Variants of a minibinder against an Edwardsiella phage-related protein

The target is a conserved phage C-terminal domain-containing protein from Edwardsiella, possibly a single domain of it.

Target sequence: MAEQVSILIDHLNQNIATLADKLGKPKPLGFRKGTSAAKQVAARLREGFTVEDCLLVMDYLSEMWGADPEMREYLCPTTIFRASKFDERVVKATNWANAGRPSRCGNSWNRGSASPFGASTGPHWNSPEGWESTL

Starting binder sequence: SYEAALRVAARAYLNRNGIPASEELQNELIERVKDNPELKKLAKAYLNADSKDARKRREELMAAIKEEYKKLKSQ

Co-folded model of the target and the binder:
């Protein structure tokens, strides 16, 4: 349980750092793993939601709220994992993934461009495989 | 769509019972629901649930998925 919660908090911190970088803002300190906010994450896992579903919700909301200066502030564990909202969020995030993880443009989804959120192993576009693109 | 609600409930059921939630298994459970009007009704109830009812509807759907999984295993 604690390891799974740590993975999820680290992933959220990575997403908010990515957003800060894209906006030209200082990297935030991030959320701590031993707080009451981490208890919300643990509670969703105890209800049977998978680590993958939790990652998916965080990526979905990072894309949806990250483009909105007012909503971006709600990208925290307490809000994301709120019990009264999480079922709706995981269903919507699942739909979003099935549609190809589209990026957000204003108040609508851009199906012609994929969201950067969802790299399970880190930023793949920083890969040294640039050699293969010489063709 | 109610298919996403089905996948969420199927993954939650399988995870709770320590069963790997492969894409193939999720798809099989979803196909069985499409052929069952009662299961389809439960999936739509979860999809459309008020925030205060969502957990109850998910648990009901998961219980129905459990019965479908048992049938699948007995084949």

None of these binders has been made or assayed, and all structures and binding effects are predictions.

The first variant carries Arg7Glu in binder helix 1, where the arginine rests against target Thr94. Predicted affinity stands far below that of the reference, the best design so far, here the starting binder. No reliable bound arrangement emerges. The target site includes several acidic residues, so the charge reversal is probably unfavorable.

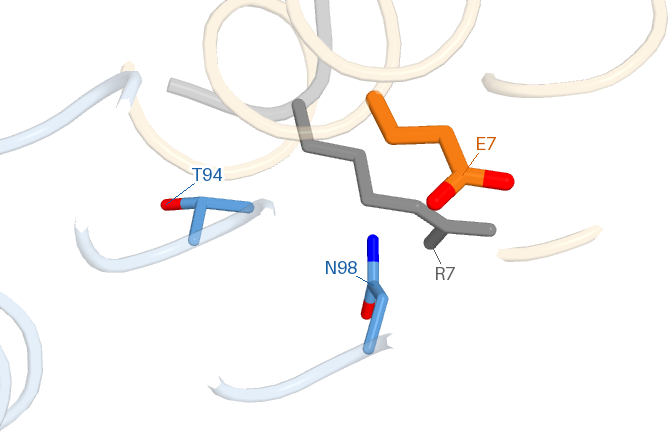
Arg7Glu near target Thr94 and Asn98, with the old side chain gray, the new one orange and target residues blue. Dashes in these pictures mark polar contacts in a single prediction; the text counts only contacts that most of the models share.

Ser51Gly removes a side chain in binder helix 4 that lies against target Ser84. Benchmarked against the reference, this variant ranks higher for predicted binding, and it becomes the new reference. Gly51 only grazes Ser84, and binder Arg7 leaves Thr94, suggesting that this arginine contact is dispensable. Removing the side chain may ease crowding against the target loop.

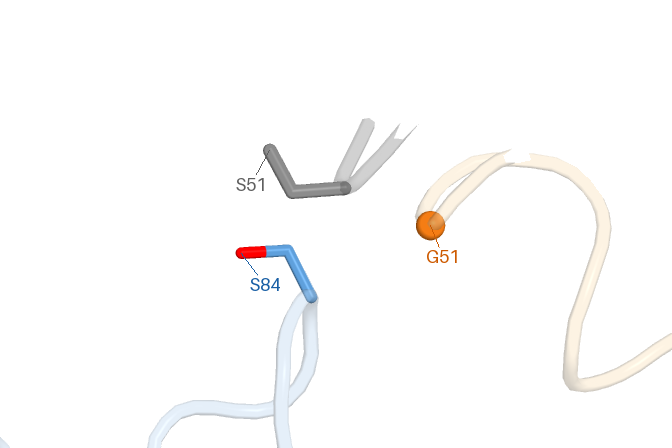
Ser51Gly beside target Ser84.

The next variant combines Gly51Glu and Ala54Arg in helix 4, where the glycine skims target Ser84 and the alanine sits against target Asp87. It is predicted to bind much worse. Both new side chains contact those same partners, but the binder shifts. Despite some new contacts, its Asn15 and Arg16 lose their hydrogen bonds to the target backbone at Gly48 and Glu47. Added bulk is a likely cause, though this variant cannot apportion the effect.

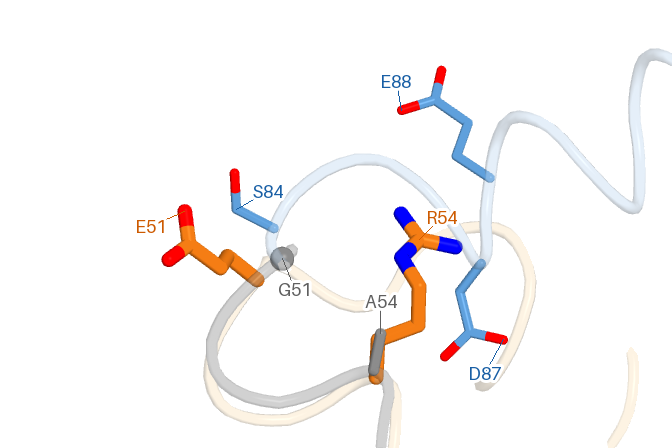
Gly51Glu and Ala54Arg with target Ser84, Asp87 and Glu88.

Ala54Arg is then made alone, again replacing the methyl group that meets target Asp87. With this edit, the binder is expected to bind far less strongly, and its placement becomes uncertain. Arginine complements aspartate in charge, but there appears to be too little room for it.

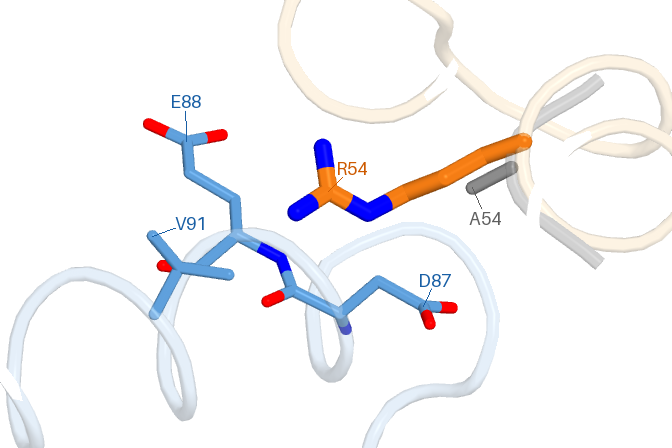
Ala54Arg near target Asp87, Glu88 and Val91, overlaid on the reference pose.

Arg11Ala and Tyr46Lys are introduced together. Binder Arg11, in helix 1, forms a salt bridge with target Asp53 and a hydrogen bond to Thr94, while binder Tyr46, in helix 3, leans on and hydrogen-bonds to target Asp87. According to the model, the pair greatly decreases binding. No dependable complex is found, plausibly because two polar anchors are altered at once, although their separate contributions are unresolved.

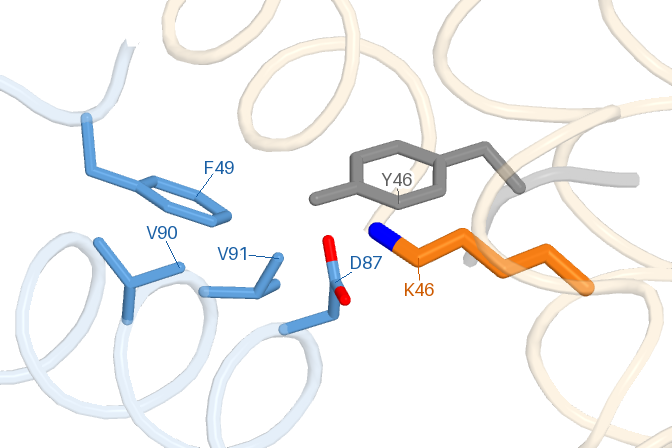
Tyr46Lys, one of the two edits, near target Phe49, Asp87, Val90 and Val91.

Ala10Ile enlarges a helix 1 residue that has no persistent contact with the target. Computed affinity stands above that of the reference, and the edit is retained. Ile10 also stays clear of the target, so contacts do not explain the gain. The larger hydrophobic side chain may improve packing within the binder.

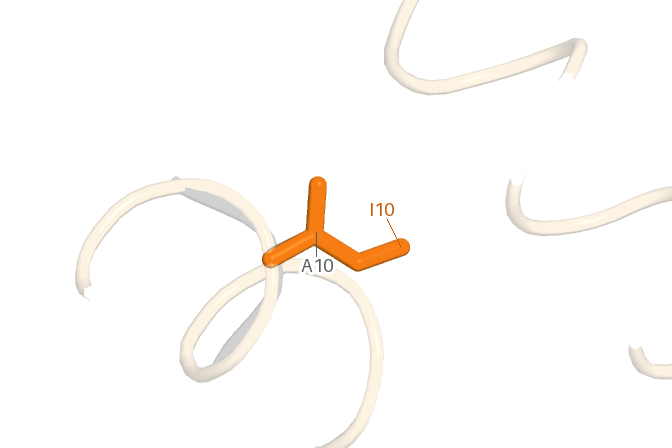
Ala10Ile, with no target residue close enough to draw.

Ala54Arg is revisited in the Ile10 background, where the alanine still touches target Asp87. The variant ranks far lower than the reference for predicted binding. This time Arg54 forms a salt bridge with Asp87 and reaches Glu88, but the binder moves, separating its Ala5 from target Val91 and its Val8 from target Phe49. A favorable charge pair apparently cannot compensate for disturbed hydrophobic packing.

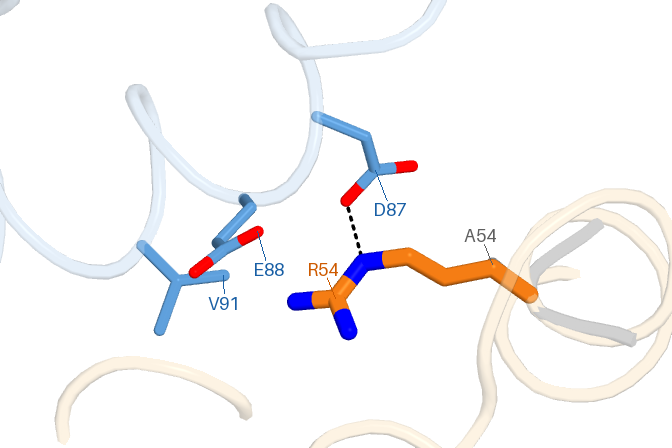
Ala54Arg with target Asp87, Glu88 and Val91, the earlier binder overlaid on the new pose.

Ala43Gly removes a methyl group from helix 3 at a position with no regular target partner. The variant is predicted to bind about as well, and the reference is kept. Gly43 makes no contact either. Elsewhere, binder Arg11 gains a salt bridge to target Glu52, while the Val8 contact with Phe49 and the Arg16 hydrogen bond are among those lost. These changes may offset one another.

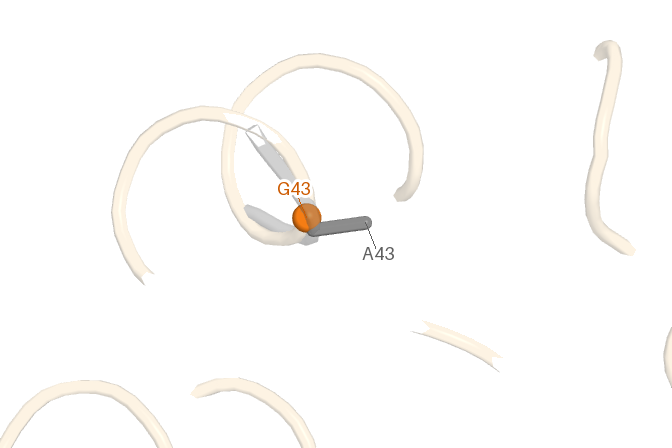
Ala43Gly, with no target residue within drawing distance.

Tyr13Phe deletes the hydroxyl of a helix 1 residue that does not consistently touch the target. The edited binder is expected to bind about as strongly, so the reference stays. Phe13 likewise has no target partner, and the only contact lost is between binder Ala5 and target Val91. The hydroxyl seems to contribute little.

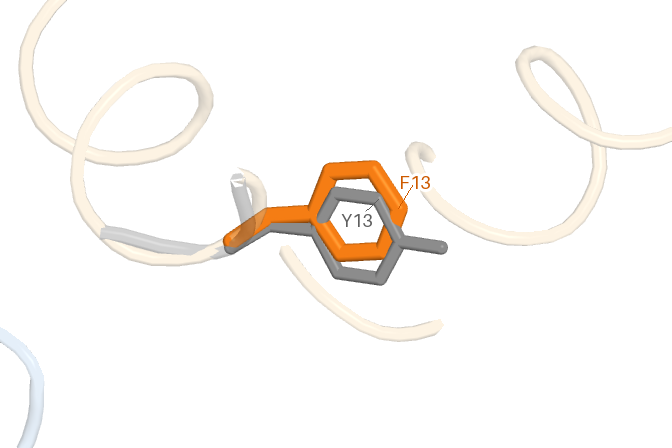
Tyr13Phe, with no nearby target residue to show.

Ala5Ser adds a hydroxyl to the helix 1 methyl group that rests on target Val91. In the model, this sharply decreases binding and leaves no well-defined bound position. A polar group probably fits poorly against valine, and serine also favors helix formation less than alanine does.

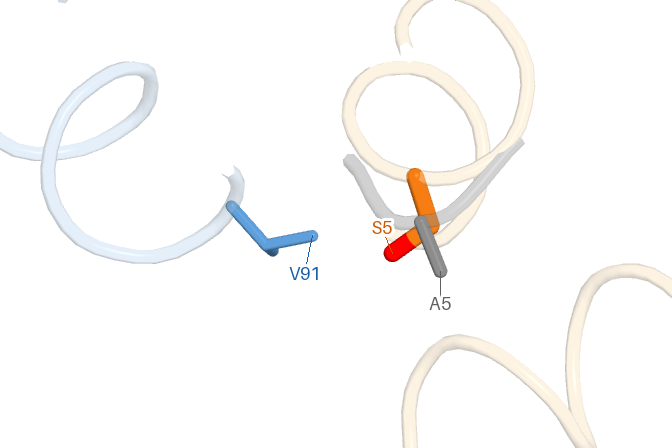
Ala5Ser beside target Val91.

Ser1Leu changes the binder's N-terminal residue, which just brushes target Asn95. Predicted affinity falls below that of the reference. Leu1 lies against target Val91, Lys92 and Asn95, and binder Ala4 and Tyr46 gain contacts, but Val8 leaves target Phe49 and Arg16 loses its hydrogen bond to Glu47. Accommodating a larger terminal residue may compromise the fit farther along helix 1.

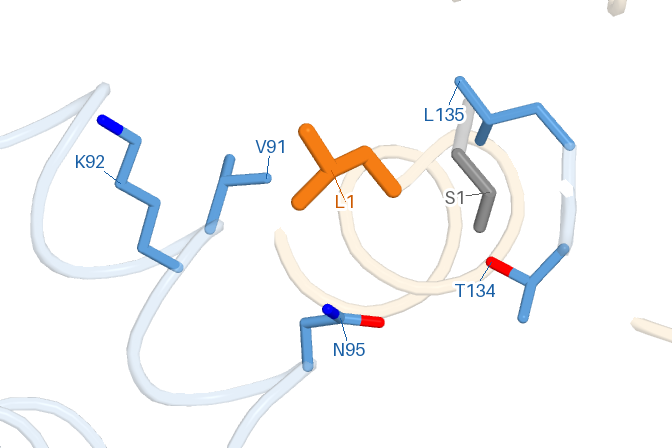
Ser1Leu with target Val91, Lys92, Asn95, Thr134 and Leu135.

Pro20Gly alters the binder loop after helix 1, where the proline has no lasting target contact. The variant ranks about equally with the reference for computed binding and is not carried forward. Gly20 remains off the interface, while binder Ala12 comes to rest on target Gly48. The loop appears to tolerate added flexibility.

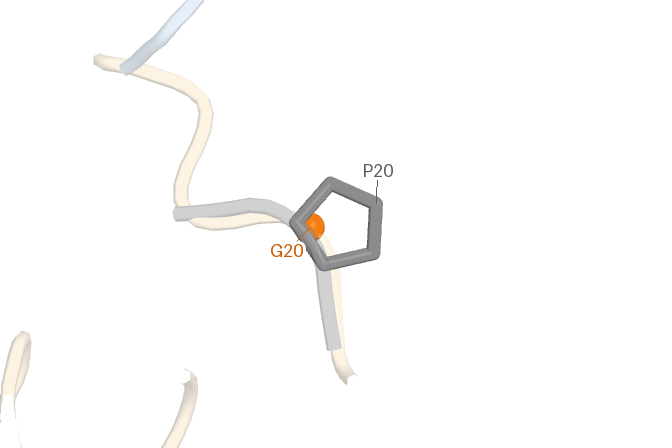
Pro20Gly, with no target residue in range.

Glu31Lys in helix 2 is paired with Leu39Lys in helix 3, and neither original residue steadily touches the target. The variant is predicted to bind better and becomes the reference. Neither lysine engages the target directly. Binder Ala12 gains a contact with target Gly48, but this also appeared with Pro20Gly without a benefit. Added positive charge may suit the acidic site, though neither edit can be credited individually.

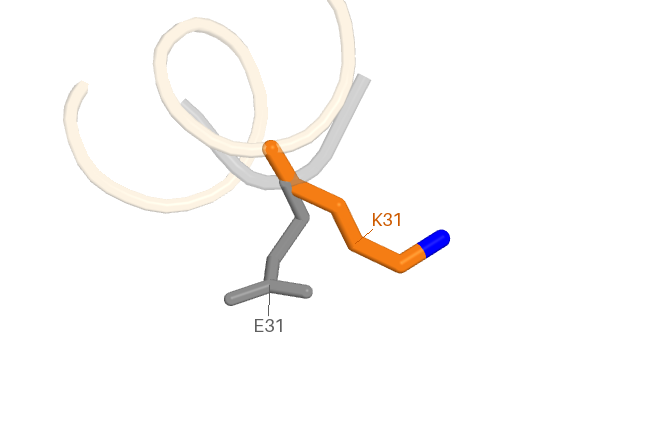
Glu31Lys, one of the two edits, with no target residue close enough to draw.

Arg11Gln replaces the binder arginine that pairs with target Asp53 and hydrogen-bonds to Thr94. So edited, the binder is expected to bind much less strongly, and no convincing complex is obtained. Glutamine can donate hydrogen bonds but is shorter and uncharged. Because this edit is made alone, it suggests more directly than the earlier pair that position 11 needs arginine's reach or charge.

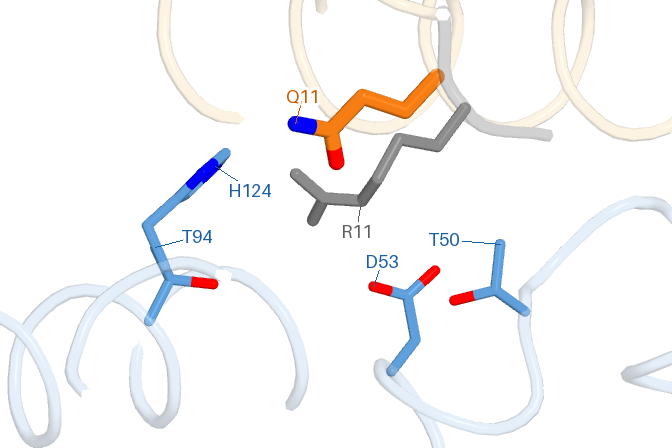
Arg11Gln near target Thr50, Asp53, Thr94 and His124.

Ser1Thr adds a methyl group to the terminal serine, which in the current reference hydrogen-bonds to target Glu129. The model indicates a large decrease in binding. Thr1 lacks that bond and makes only marginal contact with target Asn95. Branching may misdirect the hydroxyl and, as with leucine, the extra volume may be unwelcome, although the drop is large for so modest an edit.

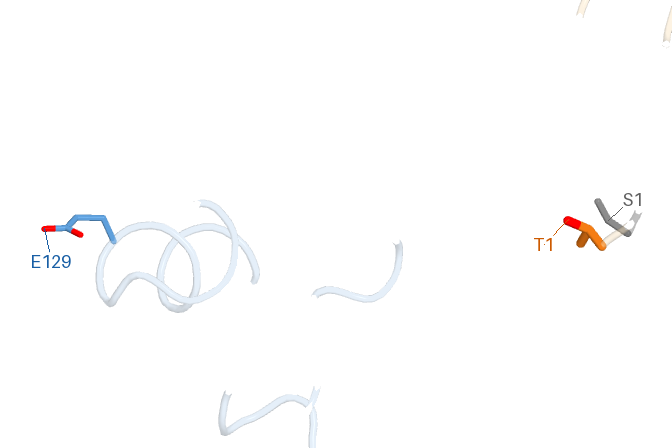
Ser1Thr near target Glu129.

Ala5Leu enlarges the helix 1 side chain that meets target Val91. Modelled affinity stands far below that of the reference. Leu5 lies against the acidic target residues Asp87 and Glu88 instead, and binder Arg11 and Arg16 lose their hydrogen bonds to Thr94 and Glu47. Together with Ala5Ser, this suggests that the position needs a side chain that is both small and nonpolar.

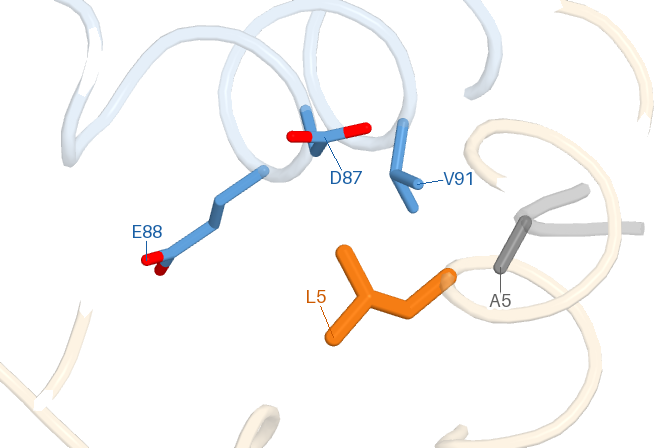
Ala5Leu with target Asp87, Glu88 and Val91.

Glu23Arg reverses a charge in helix 2 at a residue without a stable target contact. The variant ranks lower than the reference for predicted binding. Arg23 finds no steady partner, and binder Arg11 loses its packing against target Asp53. The contacts offer no clear link to the edit, but added positive charge does not appear to help everywhere.

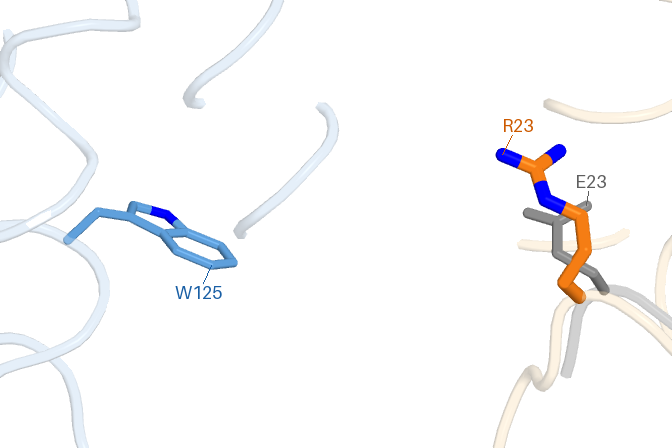
Glu23Arg near target Trp125.

Gly51Ile places a branched side chain in helix 4 where the glycine lightly touches target Ser84. The variant is predicted to bind far worse, and its position on the target cannot be assigned with confidence. Crowding would account for this, for the advantage of glycine over serine, and possibly for part of the loss in the variant carrying Glu51.

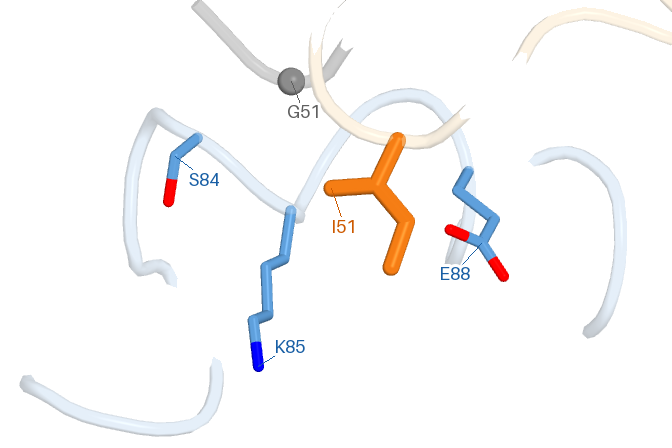
Gly51Ile near target Ser84, Lys85 and Glu88.

The best design overall carries Ser51Gly, Ala10Ile, Glu31Lys and Leu39Lys. It is predicted to bind far better than the starting binder, with a confidently modelled interface.

Final binder sequence: SYEAALRVAIRAYLNRNGIPASEELQNELIKRVKDNPEKKKLAKAYLNADGKDARKRREELMAAIKEEYKKLKSQ

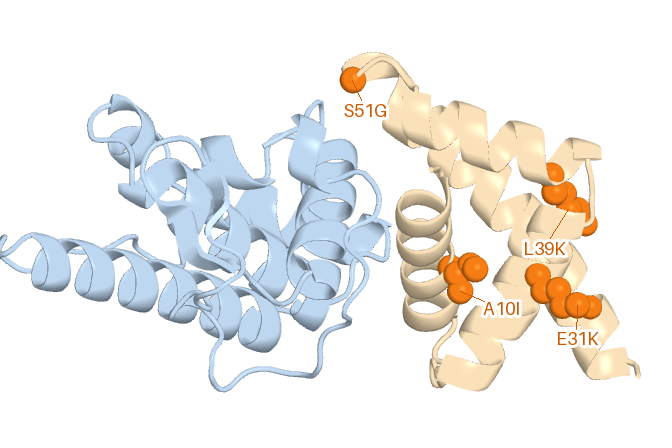
The final complex, with the target pale blue, the binder pale orange and side chains that differ from the start as orange spheres.

The predictions favor a binder that fits closely over the target's Phe49, Val90, Val91 and Thr94 and meets the neighboring acidic residues with well-placed polar groups. On binder helix 1, Ala4, Ala5 and Val8 supply compact nonpolar packing, and Arg11 links target Asp53 and Thr94. Binder Tyr46 hydrogen-bonds to target Asp87, Arg58 forms salt bridges with Glu47 and Asp87, and Asn15 and Arg16 hydrogen-bond to the target backbone. Of these polar residues, only Arg11 is varied alone, so the case for the others rests mainly on the modelled structure.

Small residues are favored where the binder approaches closely: serine at position 1, alanine at 5 and 54, and glycine at 51. Away from the contact surface, the predictions support isoleucine at 10 and the lysine pair at 31 and 39. They argue against glutamate at 7, arginine at 23, replacing Arg11, adding a hydroxyl at 5, and enlarging the close-fitting positions, even when the larger side chain offers extra contacts or a salt bridge.